# Interface mutations in an antibody Fv modelled against Acetobacter YjgF

## The starting design and its site

The starting design is an antibody Fv modelled against the translation initiation inhibitor YjgF from Acetobacter, where it lies across a helix, neighbouring strands and their connecting loops.

Target sequence: MKDKTLTRNARSAASRPHVVQTMGGFVLEGLYAPQFRGMELADQCRAAFEEAVPLLEAHDLTLRDVSRIVCHIADADEFPASFPVFRQFFSTTSPGMTMMWLKNAPSSVPKIMIDLIINVPQDEELEAGAGF

Starting design: VH: EVQLVQSGAEVKKPGSSVKVSCKASGYIFTNFLISWVRQAPGQGLEWMGVIIPYLGNTNYAQKFQGRVTITADESTSTAYMELSSLRSEDTAVYYCARLDLIQIPALDYWGQGTLVTVSS VL: NFMLTQPHSVSESPGKTVTISCTRSSGSKGKLVVQWYQQRPGSAPTTVIYENTLRPSGVPDRFSGSIDSSSNSASLTISGLKTEDEADYYCQSTDFFNPVMVFGGGTKLTVL

Backbone model:
């Protein structure tokens, strides 16, 4: 279910990034650099994460709450330069990363697009441990 | 503390298969990839393949395509590498290693290695 | 896919400096991003450099990495050599287009 949710057509249906509430938390879908044309992939990545911060704050969330980063990568040659950017924004956490390569992507799309998955911890473990 | 603990050494006959386990602990298993790397006696490191435990997807080095199967069991945080149709040149130490993509983009933690000896 | 070429062996005296090269085969695509691993006899490798120049916590600053894009190569430099540095050293890079990892052939460092 989570993988199918990540790959559904939410990006093609929505014109801008937005937070979707899920059964186990939230997904911030459709992140990209708004002014991506002419930018290298690493700079697009940085701008996308900068856009994410206020959107997450509107839901009382931060990047520290992210459990998985889903990347749609149109430029594989430039992608390794983005590792310092991921480290900049996720320096204190260990989110998972999913990489999807977009073969033959036209220059009219961003070099990288990002969805952020946030699994909100349920109190089920605490309730199970306290279930006397 | 991150640990990768592998199964013990094995002695195999040519033509058989071996399956090496790699039990991970101390981190969220599905957030990282697991690579398998082998080293024949006196030789260098040779990458065999990788698994993405979150998706179950694998990618294998061309040399091993068709003989290697890498799997993962999320419920036990354990990865497996099975190599079939063993030959004497498959005698090597087999390592699992965790691939970090964010903090230290490298094989940052390695298992202790599993010696597989293939002899008639 | 590409190949990474390292010298088979290097040697140098304690206190001196050694450089180990790693050259990526011609025709390769993408920016060169290299990791370096140290392997002592009987042990699993450990990371000493990642992303060309960065050191994991606990690696002495006498280990340094560099890259020369014009020659498609990376280098590991160890200054102030100690006898404990005697080991095999491997460079490694990833071809993200085909997602494969490639190791160099390894370099035996002898500290005489």
């Amino acid at each position: 279910m989570k993988d199918k949710t990540l790959t559904r057509n939410a990006r093609s249906a929505a014109s801008r990034p937005h937070v979707v509430q899920t059964m186990g938390g939230f997904v911030l879908e459709g992140l990209y650099a708004p002014q991506f044309r002419g930018m290298e992939l690493a700079d697009q990545c940085r701008a996308a994460f900068e856009e994410a911060v206020p959107l997450l704050e509107a839901h009382d969330l931060t990047l520290r709450d992210v459990s998985r980063i889903v990347c749609h990568i149109a430029d594989a040659d430039e992608f390794p330069a983005s590792f310092p950017v991921f480290r900049q924004f996720f320096s204190t956490t260990s989110p998972g990363m999913t990489m999807m390569w977009l073969k033959n992507a036209p220059s009219s799309v961003p070099k990288i697009m990002i969805d952020l998955i946030i699994n909100v911890p349920q109190d089920e473990e605490l309730e199970a441990g306290a279930g006397f | 503390e991150v640990q990768l603990v592998q199964s013990g050494a094995e002695v195999k006959k040519p033509g058989s298969s071996v399956k090496v386990s790699c039990k991970a602990s101390g981190y969220i298993f599905t957030n990282f990839l697991i690579s398998w790397v082998r080293q024949a006696p006196g030789q260098g490191l040779e990458w065999m393949g990788v698994i993405i435990p979150y998706l179950g997807n694998t990618n294998y080095a061309q040399k091993f395509q068709g003989r290697v199967t890498i799997t993962a069991d999320e419920s036990t945080s354990t990865a497996y590498m099975e190599l079939s149709s063993l030959r004497s040149e498959d005698t090597a130490v087999y390592y699992c290693a965790r691939l970090d993509l964010i903090q230290i983009p490298a094989l940052d933690y390695w298992g202790q290695g599993t010696l597989v000896t293939v002899s008639s | 896919n590409f190949m990474l070429t390292q010298p088979h062996s290097v040697s140098e005296s304690p206190g001196k400096t050694v450089t180990i090269s790693c050259t990526r085969s011609s025709g390769s695509k993408g920016k060169l991003v290299v990791q370096w691993y140290q392997q002592r006899p009987g042990s699993a490798p450990t990371t000493v450099i990642y992303e060309n120049t960065l050191r994991p916590s606990g690696v002495p600053d006498r280990f340094s990495g560099s890259i020369d894009s014009s020659s498609n190569s990376a280098s590991l430099t160890i200054s102030g050599l100690k006898t404990e540095d005697e080991a095999d050293y491997y460079c490694q890079s990833t071809d993200f287009f085909n997602p494969v990892m490639v190791f160099g052939g390894g370099t035996k460092l002898t500290v005489l």

Residues are numbered sequentially along each chain, without an antibody numbering scheme. All structures are predictions, and each effect comes from comparing computed interfaces, with nothing measured experimentally.

Heavy-chain CDR-H3 occupies the middle of the site. Its Leu101, Ile102 and Pro105 cover target Phe83, Phe86, Pro95, Met97 and Met99, while its Gln103 hydrogen-bonds to the target backbone at Phe90 and Thr93. Heavy-chain Asn31 bonds to the backbone of target Ser94, and heavy-chain Thr30 and Tyr54 meet target Arg68. Light-chain Phe96 sits among target Phe79, Pro80, Phe83 and Trp101, and light-chain Glu51 forms a salt bridge with target Arg87.

Each mutant is compared with the parent sequence, meaning the best design up to that point.

## CDR-H2 and the target strands

Heavy-chain Ile52Asn outperforms the starting design in silico and becomes the parent sequence. The isoleucine in CDR-H2 has no stable partner, whereas asparagine hydrogen-bonds to the backbone of target Met97. A small amide plausibly suits the exposed polar groups of this strand. The gain comes despite the loss of a hydrogen bond from the light-chain Phe96 backbone to target Trp101.

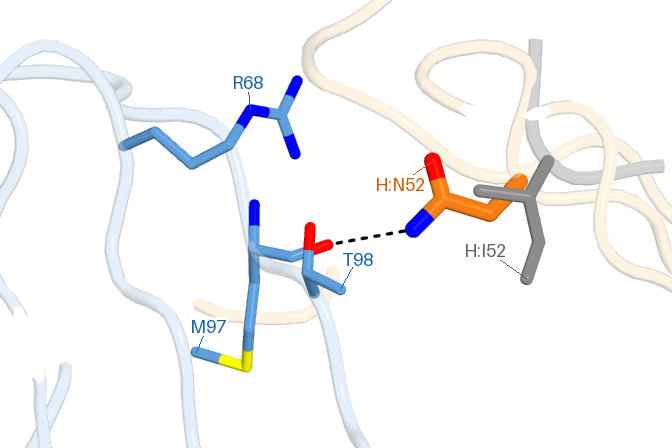
Heavy-chain Ile52Asn, with the old side chain in gray, the new one in orange and target Arg68, Met97 and Thr98 in blue. These views use one predicted model apiece and draw its polar contacts as dashes; some don't hold up in repeat predictions, and the text doesn't count them.

Heavy-chain Leu55Asp leaves predicted affinity essentially unchanged and is not retained. Leucine only grazes target Lys2, and aspartate is similarly marginal against target Thr98, suggesting that this CDR-H2 position contributes little with either side chain.

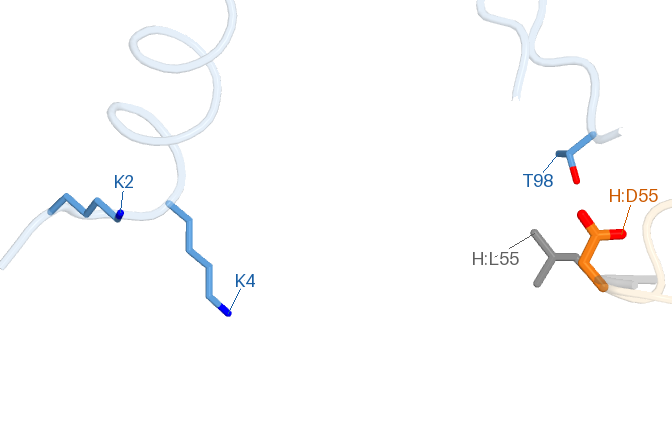
Heavy-chain Leu55Asp with target Lys2, Lys4 and Thr98.

## The hydrophobic face and its flanking loops

When heavy-chain Asn31His is combined with light-chain Phe96Leu, predicted affinity decreases sharply, and the parent sequence stands. In the parent, the CDR-H1 asparagine bonds to the backbone of target Ser94 and rests against Pro95 and Gly96, while the CDR-L3 phenylalanine contacts target Ala76, Phe79, Pro80, Phe83 and Trp101. The mutant cannot be placed reliably, so its contacts are unknown. Histidine may fit the loop poorly and leucine may underfill the aromatic patch, but their effects cannot be separated.

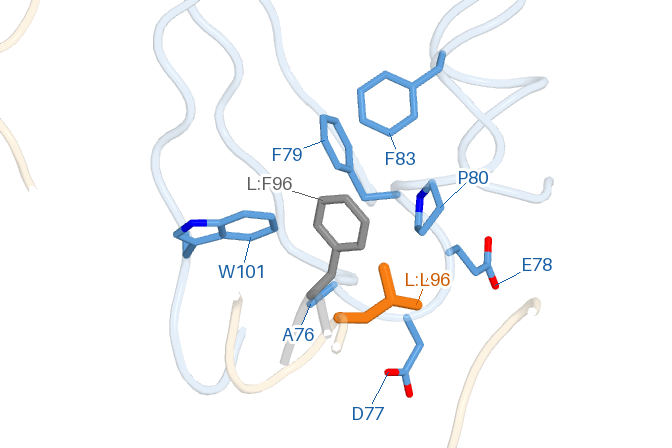
Light-chain Phe96Leu, overlaid on the parent pose, with target Phe79, Pro80, Phe83 and Trp101.

The mutant carrying light-chain Gly30Ser and Pro99Phe outperforms the parent sequence in silico, and both mutations are carried forward. Serine in CDR-L1 rests against target Asp77, which glycine hardly reaches. In CDR-L3, the proline contact with target Trp101 gives way to phenylalanine contacts with target Met99 and Phe132. Heavy-chain Leu33, Val50 and Asn52 also gain contact with target Phe132, while heavy-chain Ile102 loses target Pro95 and Met97. The larger ring may bury more nonpolar surface, although this pair alone does not assign the credit.

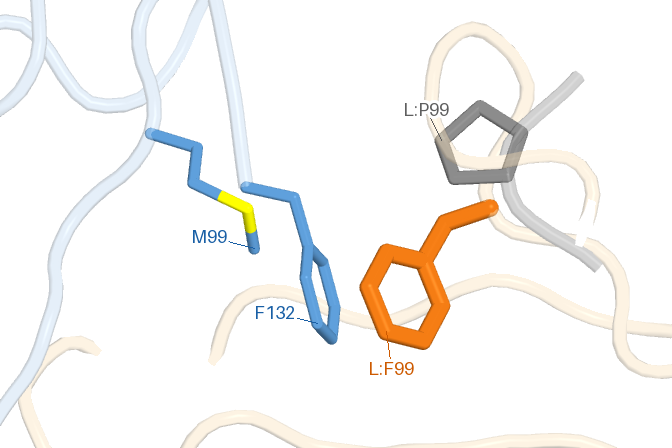
Light-chain Pro99Phe, with the previous binder overlaid on the new pose, beside target Met99 and Phe132.

Heavy-chain Ile102Tyr underperforms by a wide margin in silico and is discarded. The CDR-H3 isoleucine lies against target Phe86, and the tyrosine mutant yields no dependable binding geometry. One reasonable inference is that this nonpolar site cannot accommodate a longer, rigid side chain ending in a hydroxyl.

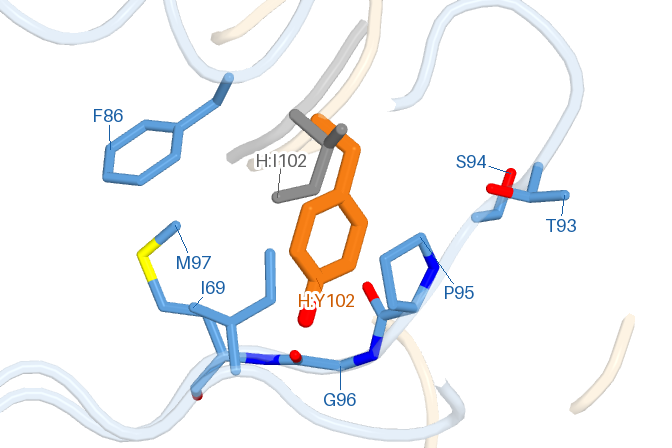
Heavy-chain Ile102Tyr, overlaid on the parent pose, with target Ile69, Phe86, Pro95 and Met97.

With heavy-chain Phe32Ser and Asn59Val together, predicted affinity holds roughly steady, and neither is kept. The CDR-H1 phenylalanine touches target Ser94 and the CDR-H2 asparagine touches target Phe132, while neither replacement has a persistent partner. Meanwhile, heavy-chain Leu101 gains target Met99 and heavy-chain Ile102 regains target Pro95. The lost contacts may be minor, or these gains may offset them.

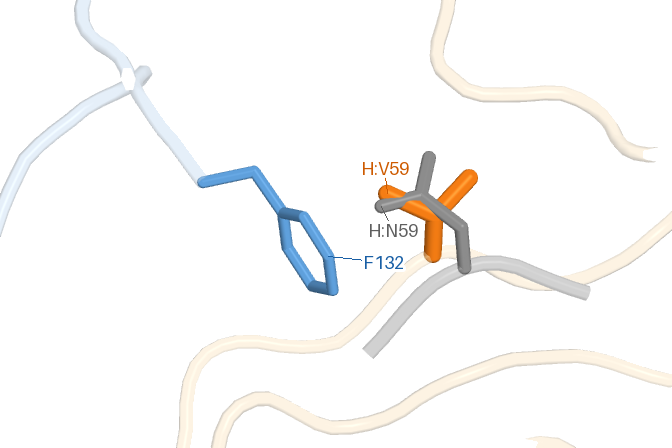
Heavy-chain Asn59Val with target Phe132.

Heavy-chain Pro105Met with light-chain Lys29His performs on a par with the parent sequence in silico and is not adopted. Methionine in CDR-H3 covers target Phe83 as proline does, and both CDR-L1 residues merely brush target Asp77. Heavy-chain Leu101 gains target Met99, while light-chain Glu51 loses target Pro84 and light-chain Phe97 loses target Trp101 and Lys103. Packing appears to be redistributed without net benefit.

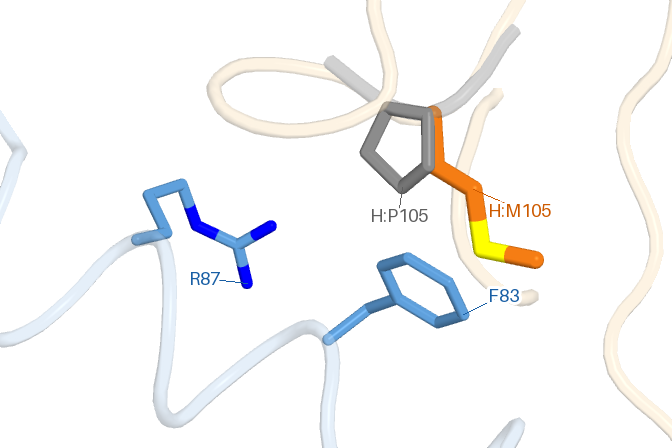
Heavy-chain Pro105Met with target Phe83 and Arg87.

Light-chain Ser30Gly and Phe97Arg together increase predicted affinity, giving a new parent sequence. The return to glycine loosens the CDR-L1 contact with target Asp77. Arginine in CDR-L3 keeps the phenylalanine's contact with target Ala76, gives up target Trp101 and Lys103, and shows no salt bridge. Target Trp101 now meets light-chain Phe99 and again bonds to the light-chain Phe96 backbone, and heavy-chain Ile102 recovers target Pro95. The benefit may therefore be indirect, through better seating of CDR-L3, and cannot be assigned to either mutation alone.

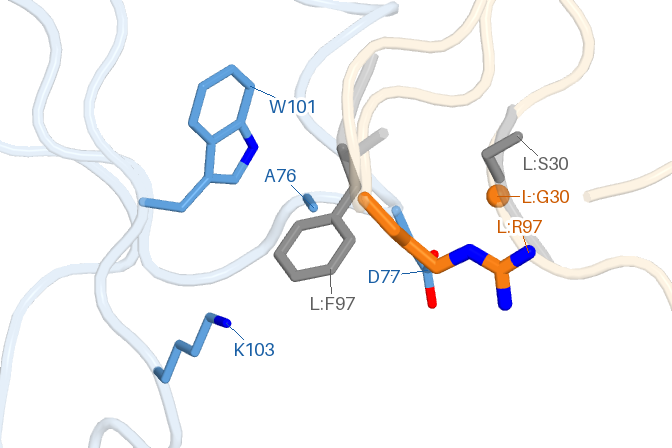
Light-chain Phe97Arg and Ser30Gly with target Ala76, Asp77, Trp101 and Lys103.

Pairing heavy-chain Ile102Glu with light-chain Leu54Tyr decreases predicted affinity, so both are dropped. Glutamate retains the isoleucine contacts with target Phe86 and Pro95 and adds target Met97, while the CDR-L2 position remains at the fringe of target Arg87. The likelier cause is the cost of placing a carboxylate among nonpolar residues, although the light-chain mutation may contribute. Together with the tyrosine mutant, this suggests that heavy-chain position 102 favors a compact aliphatic residue.

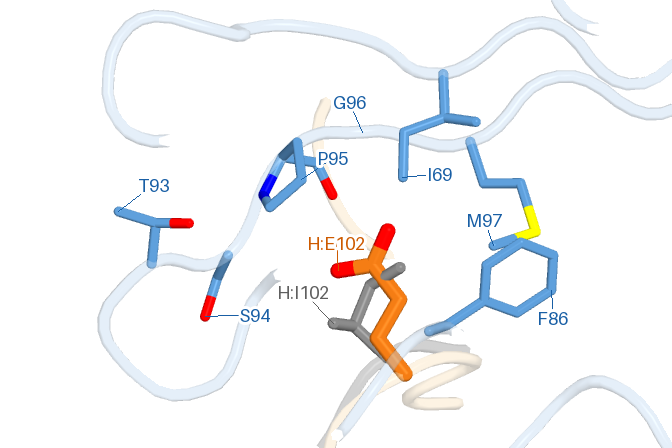
Heavy-chain Ile102Glu with target Ile69, Phe86, Pro95 and Met97.

## The heavy-chain edge near target Ser94 and Arg68

Heavy-chain Phe32Met is about neutral in silico, and the parent sequence is kept. Methionine only skims target Ser94, on which the ring rests, and heavy-chain Gln103 loses its contact with target Ser91. As in the earlier serine-containing mutant, an aromatic residue seems dispensable at this CDR-H1 position.

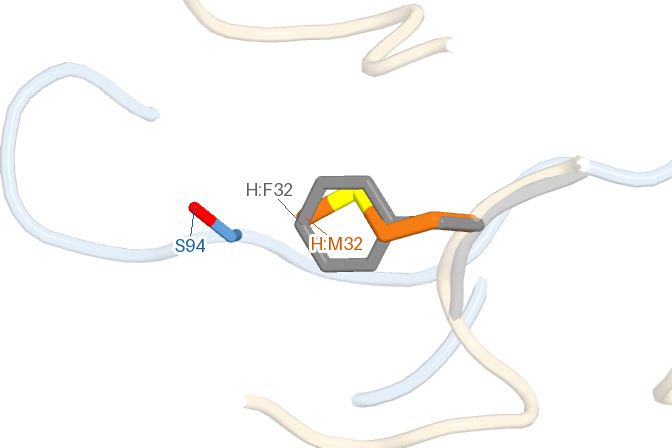
Heavy-chain Phe32Met with target Ser94.

The heavy-chain Thr30Glu and Tyr54Glu double mutant underperforms in silico and is set aside. The CDR-H1 position keeps its backbone hydrogen bond to target Arg68. The CDR-H2 glutamate lies against that arginine, as tyrosine does, and adds a salt bridge. However, heavy-chain Asn52 loses its bond to the backbone of target Met97. That loss, or the cost of stripping water from the new charges, may outweigh the ion pair.

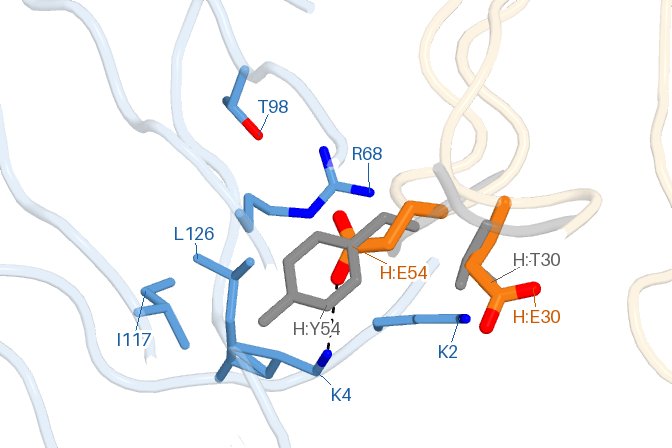
Heavy-chain Tyr54Glu and Thr30Glu with target residues including Arg68, Thr98 and Ile117.

## CDR-L3 and the neighbouring heavy-chain surface

With light-chain Phe96Val alone, predicted affinity decreases steeply, and phenylalanine stays. The ring contacts target Phe79, Pro80, Phe83 and Met99, and the residue's backbone bonds to target Trp101. Valine reaches only target Ala76 and Pro80. Nearby, light-chain Lys31 loses its backbone bond with target Asp77, light-chain Val33 loses target Pro80, and light-chain Phe99 loses target Trp101. The ring thus appears to anchor the surrounding loops, consistent with the earlier mutant containing leucine here.

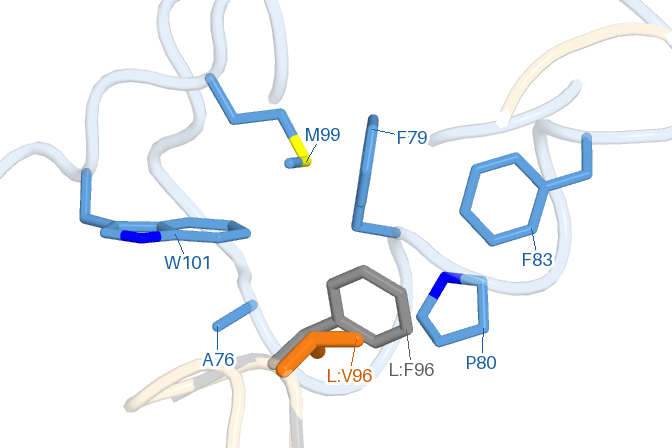
Light-chain Phe96Val with target Ala76, Phe79, Pro80, Phe83, Met99 and Trp101.

Heavy-chain Asn57Ala roughly matches the parent sequence in silico and is not carried forward. The CDR-H2 asparagine has no lasting contact, whereas alanine touches target Phe132. That residue ends the target chain and may be too mobile to offer much stabilization.

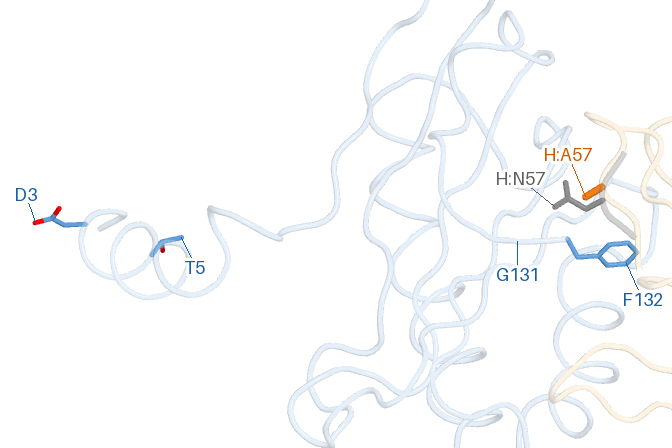
Heavy-chain Asn57Ala with target Asp3, Thr5, Gly131 and Phe132.

For heavy-chain Leu33Ile, predicted affinity is about the same, and leucine remains. This conservative CDR-H1 mutation exchanges a glancing approach to target Met99 for packing against target Phe132, again suggesting that contact with the terminal residue is worth little by itself.

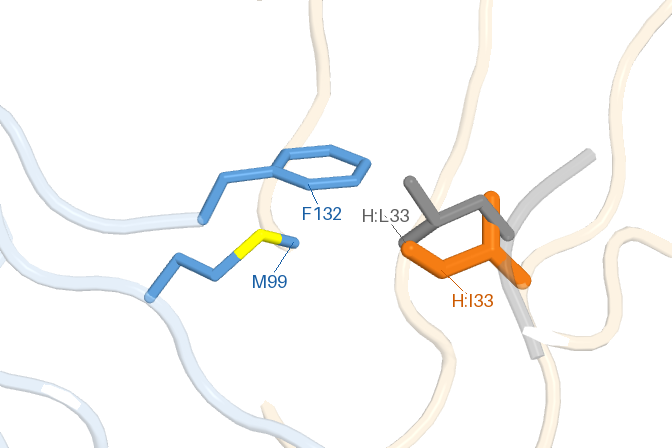
Heavy-chain Leu33Ile with target Met99 and Phe132.

Light-chain Phe99Ser underperforms the parent sequence in silico and is rejected. Phenylalanine covers target Met99 and Trp101, while serine scarcely reaches the tryptophan. The light-chain Phe96 backbone bond to target Trp101 also disappears, as do the contacts of heavy-chain Leu101 with target Phe83 and heavy-chain Ile102 with target Pro95. This single mutation supports a role for the ring, probably in both covering nonpolar surface and bracing adjacent loops.

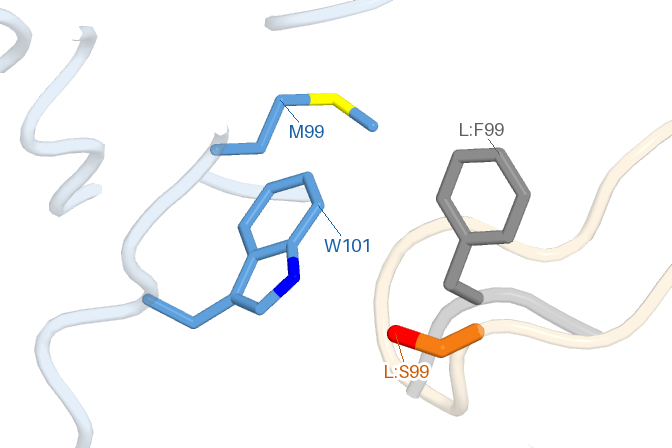
Light-chain Phe99Ser with target Met99 and Trp101.

## CDR-L2 and the target helix

The charge reversal light-chain Glu51Lys decreases predicted affinity and is not kept. Both side chains touch target Pro84, but lysine forfeits the salt bridge to target Arg87 and presumably repels it. Light-chain Tyr50 gains a hydrogen bond to that arginine, while the heavy-chain Gln103 backbone loses its own. The light-chain Lys31 bond to target Asp77 and the light-chain Val33 contact with target Pro80 are also lost, suggesting that the ion pair helps align the Fv along the helix.

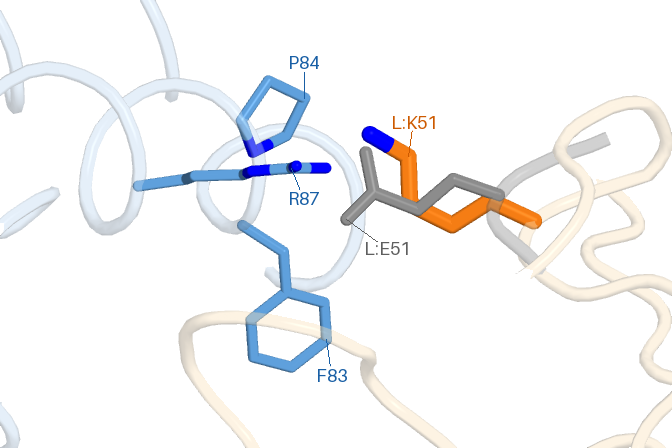
Light-chain Glu51Lys with target Phe83, Pro84 and Arg87.

## The interface as a whole

The highest-ranked design carries heavy-chain Ile52Asn with light-chain Phe97Arg and Pro99Phe, and light-chain position 30 is back to its starting glycine. It far outperforms the starting design in silico, and its interface is predicted with confidence.

Final design: VH: EVQLVQSGAEVKKPGSSVKVSCKASGYIFTNFLISWVRQAPGQGLEWMGVINPYLGNTNYAQKFQGRVTITADESTSTAYMELSSLRSEDTAVYYCARLDLIQIPALDYWGQGTLVTVSS VL: NFMLTQPHSVSESPGKTVTISCTRSSGSKGKLVVQWYQQRPGSAPTTVIYENTLRPSGVPDRFSGSIDSSSNSASLTISGLKTEDEADYYCQSTDFRNFVMVFGGGTKLTVL

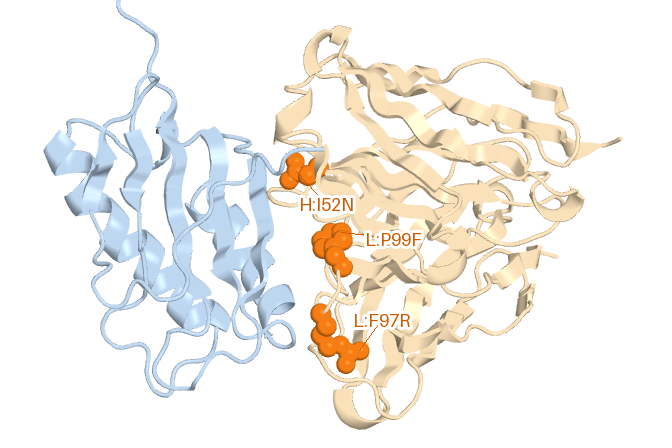
The final complex, with the target in pale blue, the binder in pale orange and side chains that differ from the start as orange spheres.

The predictions favor a nonpolar core with aromatic rings at light-chain positions 96 and 99, covering the target patch formed by Phe79, Pro80, Phe83, Met99 and Trp101, and a compact aliphatic residue at heavy-chain position 102 against target Phe86. Around it, they favor asparagine at heavy-chain position 52 for the target Met97 backbone and an acidic residue at light-chain position 51 for target Arg87. Evidence for light-chain Arg97 and for keeping heavy-chain Asn31 and Tyr54 comes only from paired mutations. Heavy-chain Leu101 and Gln103 supply packing and hydrogen bonds, respectively, but are never varied.

The predictions disfavor smaller side chains in place of light-chain Phe96 or Phe99, tyrosine and probably charge at heavy-chain position 102, a positive charge at light-chain position 51, and paired glutamates beside target Arg68. The mutations tried at heavy-chain positions 32, 33, 55, 57, 59 and 105 and light-chain position 29 make little difference. Preserving the core and its surrounding hydrogen bonds appears to matter more than adding contacts at the rim.